Q: The target is a Rieske 2Fe-2S domain-containing protein from an unclassified Actinomyces.

Target sequence: MSFQVACEADLEPGNARAVTLNNSEGAELTIAVIRDTEGDWYAIDDTCPHGEVSLAEGDIGAACVECWAHSAEFDLRTGEETLPATSPVKTYPVKLVDQSVLVDLDN

Starting nanobody, numbered sequentially along the chain: QVQLQESGGGLVQAGGSLRLSCAASGRTEELFAVGWFRKAPGKEREFVAAIRWSGGSTYYADSVKGRFAFSRDNAKNTVYLQMNSLKPEDTAVYYCVARDFYYYEYDRAEYYDYWGQGTQVTVSS

Computed backbone of the complex, before any changes:
């Protein structure tokens, strides 16, 4: 596993933050770091599969996020679509270390 | 660091039961999951079961589902694998494993950084 710091662990439940990171191959990725309404942390690709809409700006529920532009809902655990959806979003391993959220982009 | 100490292995007749224990020590507050893998001679390590450290959700390999039950003692940093209806093909060294990160897949050995010493389970026919 190749964990790197994504951001501070300062989100209140039901909130998200988009961050731009590089994987070990040098590819730039924009990641939505999400704390769901149950207080659990997740990391997914920030771009909704339907376009240039940020999932970090969507509606956060219990282990889910709804894209504000497309009404697509994604399971934060697997990235699978749970309502009228077309494509899954990639998810990433995540952990907390001290006051930071760490993500493994090479999984 | 987290240290894992297994116990409860042994010899049992087919159809019998055993209960494996795994005691976790060290920085256990950082754990997200604890699980069991097993290794039989000539085979690759095989996922058996996992439990989320918080909330207690359990996950099982198809080969053991319905026969094995995984649980955690909330008052102790110890997890248990109750193994019922044992078969000769369950014979293996069983390893307690742990990881300190969230991911939805539990069944890959490379996702676990902490490994116990292993305990032998032998099921005679």
């Amino acid at each position: 596993m190749s964990f790197q710091v994504a951001c501070e662990a300062d989100l209140e439940p039901g909130n998200a933050r988009a961050v731009t990171l590089n994987n070990s191959e040098g590819a730039e990725l924009t990641i939505a770091v999400i704390r769901d309404t149950e207080g659990d942390w997740y990391a997914i690709d920030d771009t909704c599969p339907h376009g240039e809409v940020s999932l970090a700006e969507g509606d956060i529920g219990a282990a889910c996020v709804e894209c504000w532009a497309h009404s697509a809902e994604f399971d934060l655990r697997t990235g699978e679509e749970t309502l009228p959806a077309t494509s899954p979003v990639k998810t990433y391993p995540v952990k907390l270390v001290d006051q930071s959220v760490l993500v493994d982009l090479d999984n | 660091q987290v240290q894992l100490q297994e116990s409860g292995g042994g010899l049992v007749q087919a159809g019998g039961s055993l209960r494996l224990s795994c005691a976790a020590s060290g920085r256990t507050e950082e754990l997200f999951a604890v699980g069991w893998f097993r290794k039989a001679p000539g085979k690759e390590r095989e996922f058996v079961a996992a439990i989320r450290w918080s909330g207690g959700s359990t996950y099982y390999a198809d080969s053991v589902k319905g026969r094995f039950a995984f649980s955690r003692d909330n008052a102790k940093n110890t997890v248990y694998l109750q193994m019922n209806s044992l078969k000769p093909e369950d014979t293996a060294v069983y390893y307690c494993v742990a990881r300190d990160f969230y991911y939805y897949e539990y069944d890959r050995a490379e996702y676990y950084d902490y490994w116990g010493q292993g305990t032998q389970v032998t099921v005679s026919s």

A: Nothing here is measured; every structure and every effect on binding is a model's prediction.

Q: The binder's Y111, in CDR3, rests against target M1. Is Y to F at position 111 tolerated without loss of affinity?

A: Yes, predicted affinity is about unchanged. F111 keeps the M1 contact and also touches target N107, so the hydroxyl seems dispensable. The starting sequence remains the working design.

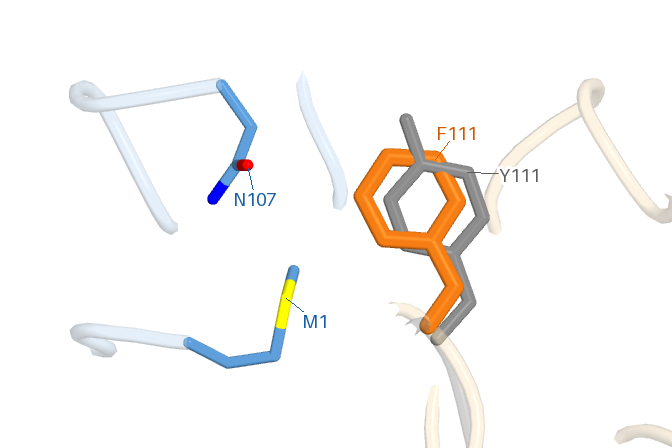
Y to F at position 111 near target M1 and N107, with the old side chain gray, the new one orange and target residues blue. The close-ups each come from a single predicted structure, whose polar contacts are dashed; the text follows the consensus of the predictions, so the two can differ.

Q: The binder's G55, in CDR2, has no lasting target contact. How does G to K at position 55 affect the thermodynamic favourability of binding?

A: It is predicted to go up. K55 forms a salt bridge with target D40, probably because its long, positive side chain reaches an acid that glycine cannot. This mutant becomes the working design.

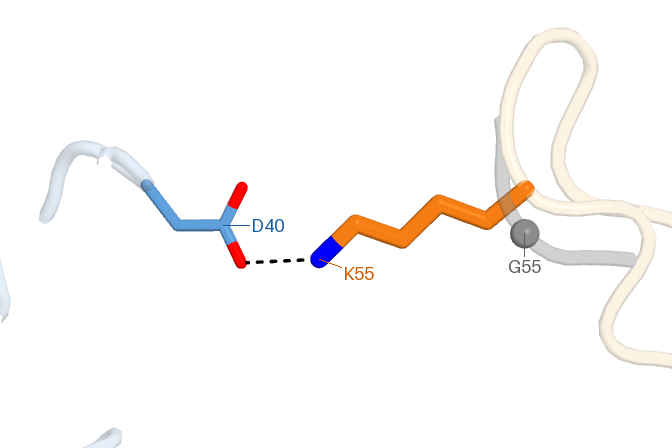
G to K at position 55, with target D40.

Q: In CDR3, Y103 lies against target T91, Y92, P93 and N107, and hydrogen-bonds to N107. What's the binding outcome of Y to L at position 103?

A: A large predicted reduction, with no reliable bound arrangement. Leucine's branched, nonpolar side chain may fit this spot poorly, though there are no trustworthy contacts to show how. Y103 stays.

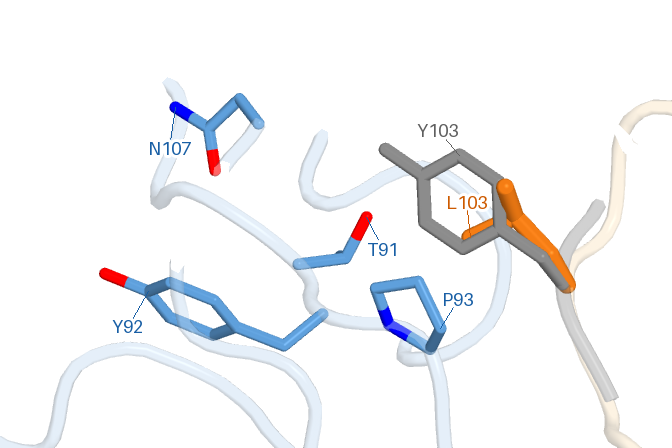
Y to L at position 103, with target T91, Y92, P93 and N107.

Q: With K55 present, the binder's Y111 touches target M1 and hydrogen-bonds to target N107. Tell me whether Y to F at position 111 binds better or worse than the working design.

A: Neither; modelled binding looks about equal. F111 loses the hydrogen bond but touches both residues, suggesting that the bond adds little. Y111 stays.

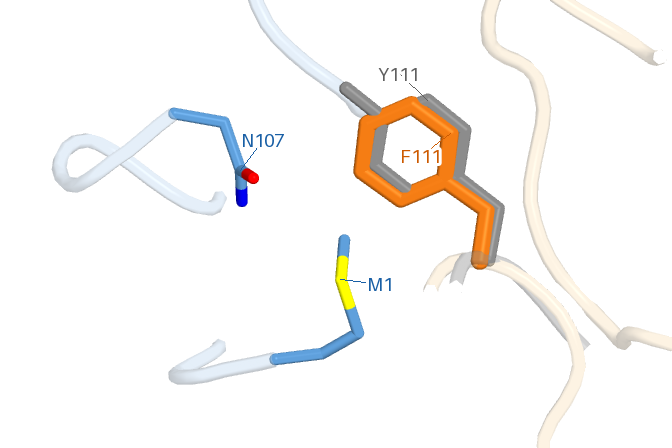
Y to F at position 111, with target M1 and N107.

Q: The CDR3 residue Y104 sits against target R77 and T78. Should Y to S at position 104 be avoided?

A: Yes, predicted binding drops. S104 hydrogen-bonds to the backbone of R77, but the ring's packing is gone, as is a salt bridge between binder R52 and target D40. One small polar contact probably cannot replace a broad aromatic surface. The working design keeps Y104.

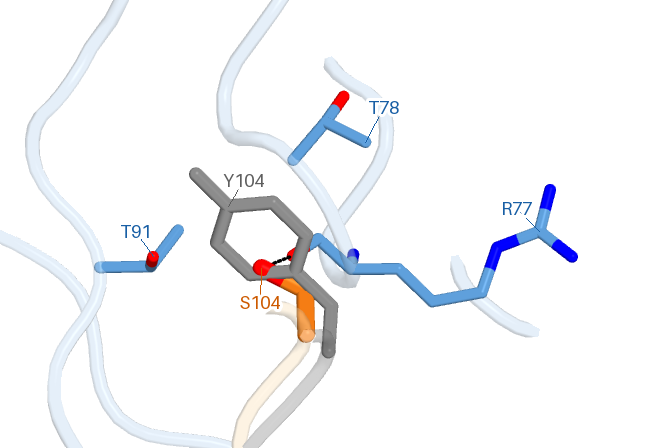
Y to S at position 104, with target R77, T78 and T91.

Q: F101, in CDR3, nestles among target M1, F3, P93 and K95. I'm worried F to Y at position 101 might wreck binding. Should I be?

A: Yes, binding is predicted to worsen. Y101 touches the same four residues, so the contacts alone don't explain it. A hydroxyl may be costly to bury in such nonpolar surroundings. F101 stays.

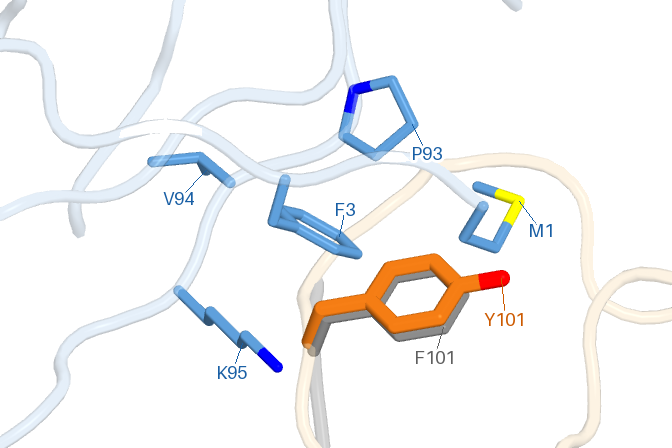
F to Y at position 101, with target M1, F3, P93, V94 and K95.

Q: Is F to K at position 101, in that same patch, tolerated without loss of affinity?

A: No, predicted affinity falls sharply, and no dependable placement on the target emerges. Lysine removes the ring and would bring a positive charge beside target K95. Both replacements suggest this site favors a purely hydrophobic side chain, and F101 is retained.

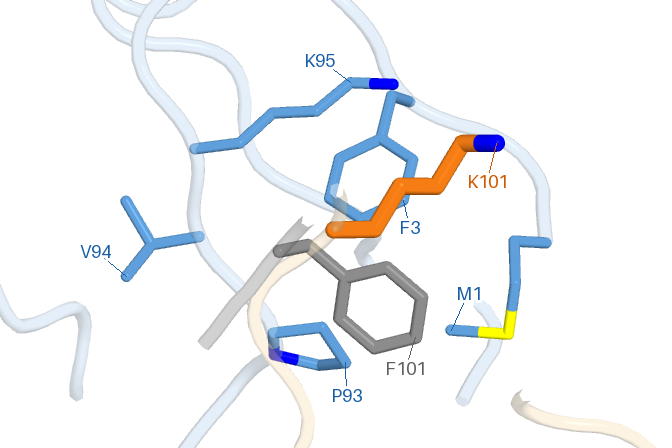
F to K at position 101, overlaid on the earlier design's pose, with target M1, F3, P93, V94 and K95.

Q: The binder's Y102 touches target Y42, R77 and V94, and its backbone hydrogen-bonds to that of V94. How is the favourability of binding affected by Y to W at position 102?

A: It goes down in the prediction. W102 keeps all those contacts, while binder R52 loses its bridge to target D40. The larger ring may nudge the binder out of position, but the cause is unclear. Y102 stays.

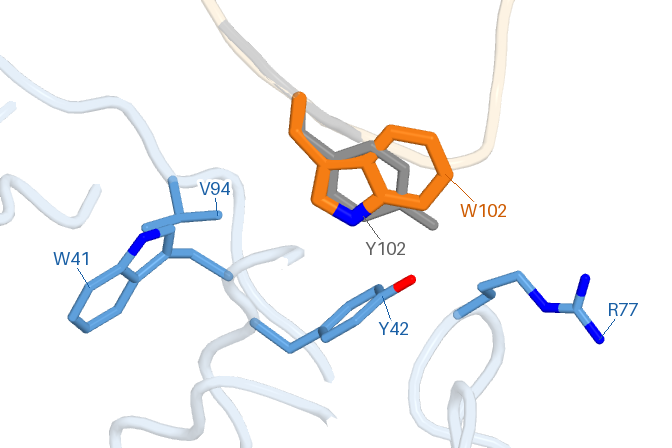
Y to W at position 102, with target W41, Y42, R77 and V94.

Q: R52, in CDR2, makes that salt bridge with target D40. What's the binding outcome of R to W at position 52?

A: No meaningful shift is predicted, although W52 makes no persistent target contact. The bridge seems expendable, perhaps because binder K55 also pairs with D40. Its loss is therefore a weak explanation for the earlier declines. The working design keeps R52.

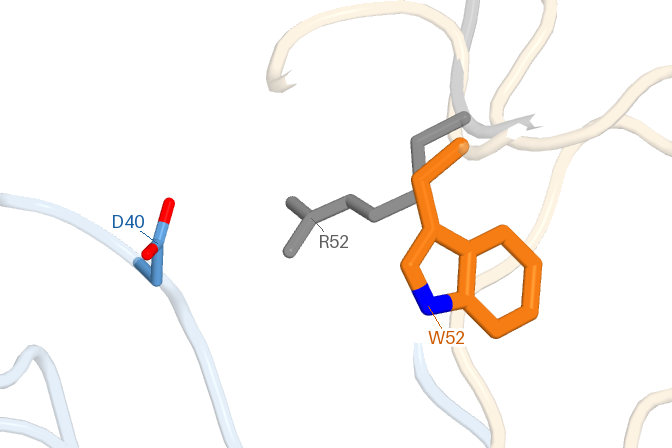
R to W at position 52, with target D40.

Q: The binder's Y103 still contacts target T91, Y92, P93 and N107. Does Y to S at position 103 leave binding better or worse than in the working design?

A: Far better, by prediction, even though S103 has no regular target contact. Its neighbours rearrange: binder Y102 leaves target Y42 and settles against D40, W41 and L96, while binder Y104 leaves target T78. A small polar residue may let the loop seat itself better, which the bulkier tyrosine and leucine apparently do not. This mutant becomes the working design.

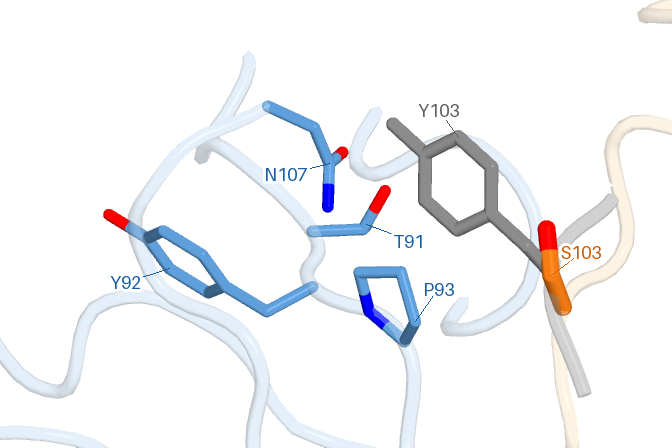
Y to S at position 103, with target T91, Y92, P93 and N107.

Q: D100, in CDR3, forms a salt bridge with target K95. Should D to E at position 100 be avoided?

A: Yes, predicted binding drops steeply. E100 keeps the charge but only grazes K95. The extra methylene probably puts the carboxylate out of place for the bridge. D100 stays.

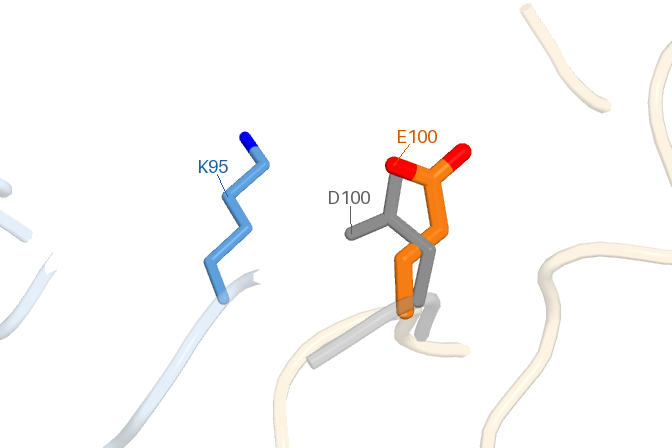
D to E at position 100, with target K95.

Q: The binder's Y111 now lies against target M1, P93 and N107. Should I worry that Y to F at position 111 might wreck binding here?

A: No, it seems to leave predicted binding alone. F111 keeps all three contacts, again suggesting that the ring does the work. The working design is unchanged.

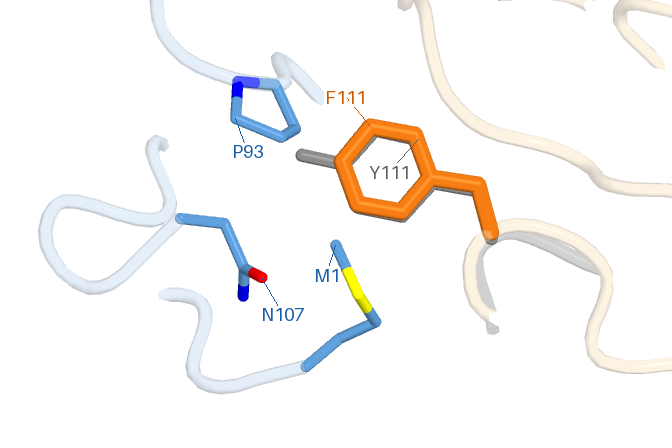
Y to F at position 111, with target M1, P93 and N107.

Q: L31, in CDR1, has no sustained contact with the target. Is L to I at position 31 tolerated without loss of affinity?

A: No, much of the predicted affinity is lost. I31 makes no steady contact either, but binder Y102 abandons target D40, W41 and L96 for Y42 and R77, hydrogen-bonding to the R77 backbone. That resembles its earlier placement, so leucine's shape may indirectly support the newer CDR3 arrangement. L31 stays.

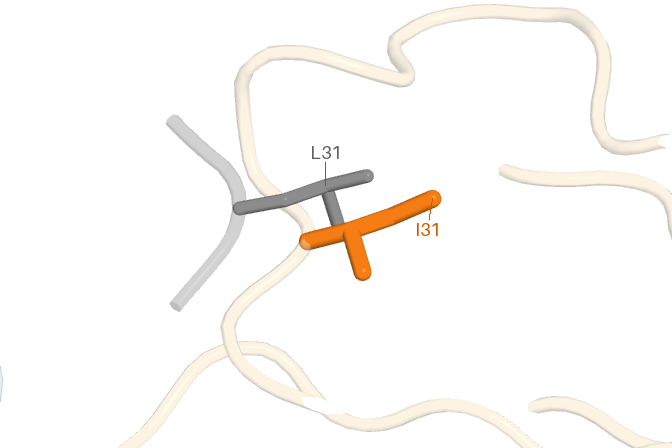
L to I at position 31, with no target residue near enough to draw.

Q: Next door, the binder's E30 also lacks a lasting target contact. How does E to D at position 30 affect the favourability of binding?

A: It is essentially unaffected in the prediction. D30 likewise stays clear of the target, so shortening this acid probably disturbs little. E30 remains.

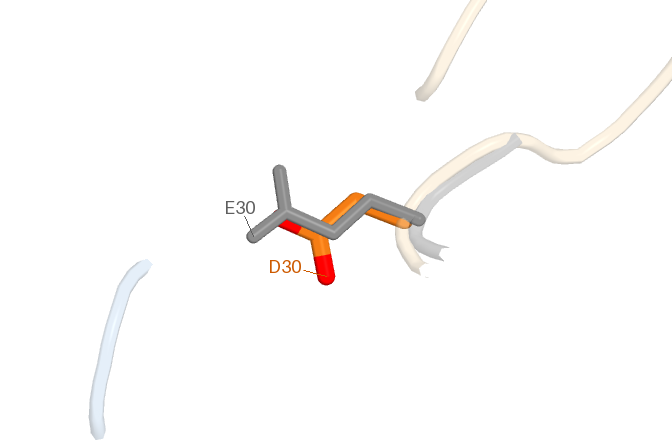
E to D at position 30, with no target residue near enough to draw.

Q: E105, in CDR3, doesn't consistently touch the target. What's the binding outcome of E to R at position 105?

A: A large predicted reduction. R105 gains no stable contact, and binder Y111 loses touch with target P93. Reversing the charge may unsettle the loop, but the contacts explain little of so large an effect. E105 stays.

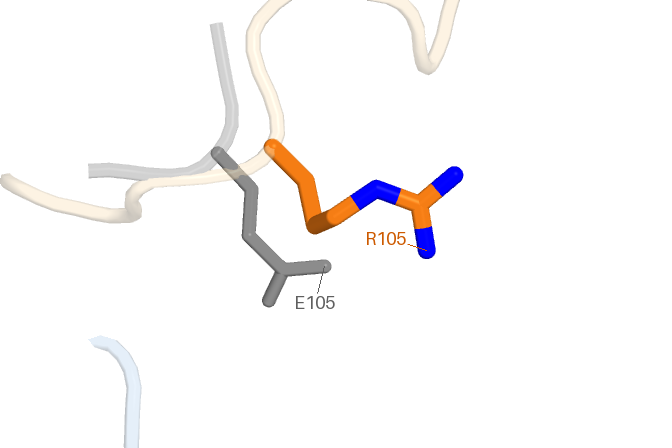
E to R at position 105, with no target residue near enough to draw.

Q: The binder's D100 still pairs with target K95. Tell me whether D to W at position 100 binds better or worse than the working design.

A: Much worse, in the model. W100 leans on K95 but cannot form a salt bridge. Together with the glutamate mutant, this suggests the position needs both negative charge and short reach. D100 is kept.

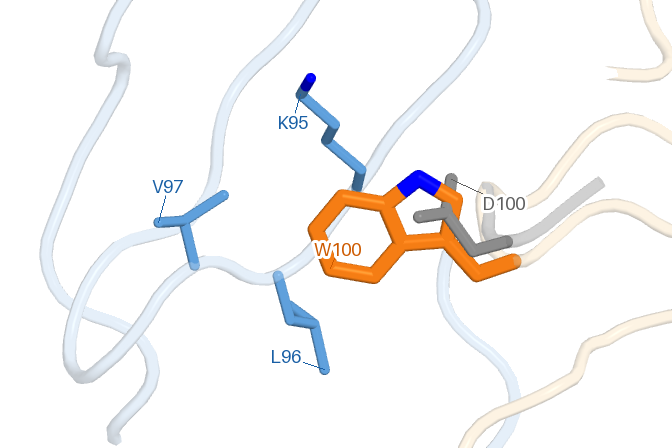
D to W at position 100, with target K95, L96 and V97.

Q: The binder's Y104 now rests on target Y42 and R77 and hydrogen-bonds to the backbone of target W41. Should Y to N at position 104 be avoided?

A: Yes, predicted binding drops heavily. N104 touches target T78 and hydrogen-bonds to T91 and the backbones of R77 and T78. Meanwhile binder Y102 slips from target D40, W41 and L96 back to Y42 and R77, bonding to the R77 backbone. As with serine, new hydrogen bonds apparently cannot make up for the ring. Y104 stays.

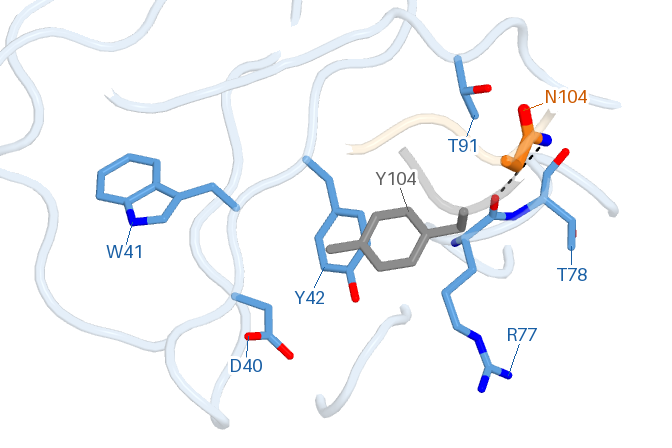
Y to N at position 104, with target D40, W41, Y42, R77, T78 and T91.

Q: Which design is best overall?

A: The one carrying G to K at position 55 and Y to S at position 103. It is predicted to bind far better than the start, with moderate confidence in the modelled interface.

Final sequence: QVQLQESGGGLVQAGGSLRLSCAASGRTEELFAVGWFRKAPGKEREFVAAIRWSKGSTYYADSVKGRFAFSRDNAKNTVYLQMNSLKPEDTAVYYCVARDFYSYEYDRAEYYDYWGQGTQVTVSS

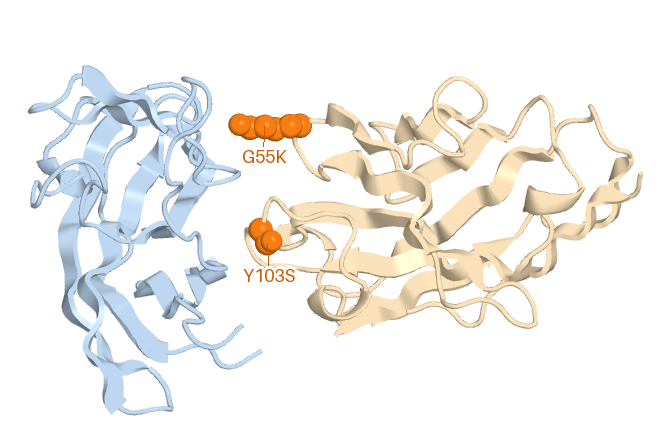
The whole final complex, with the target pale blue, the binder pale orange and side chains that differ from the start as orange spheres.

Q: What does this target want from a binder?

A: The predictions favor an interface carried by CDR3. That means a short acid, D100, for target K95, and a nonpolar ring, F101, against target M1, F3, P93 and K95. They favor Y102 lying on target D40, W41 and L96 with its backbone bonded to V94, and Y104 covering target Y42 and R77 while bonding to the W41 backbone. Between those tyrosines, small polar S103 does best despite making no steady contact. Either tyrosine or phenylalanine serves at binder position 111.

In CDR2, they favor positive K55, which ends up bridging target E38 and D40; R52 appears less important.

They disfavor longer or uncharged residues at binder position 100, added polarity at 101, tryptophan at 102, leucine at 103 and small polar residues at 104. They also favor keeping the binder's L31 and E105, since isoleucine and arginine there are costly even without touching the target.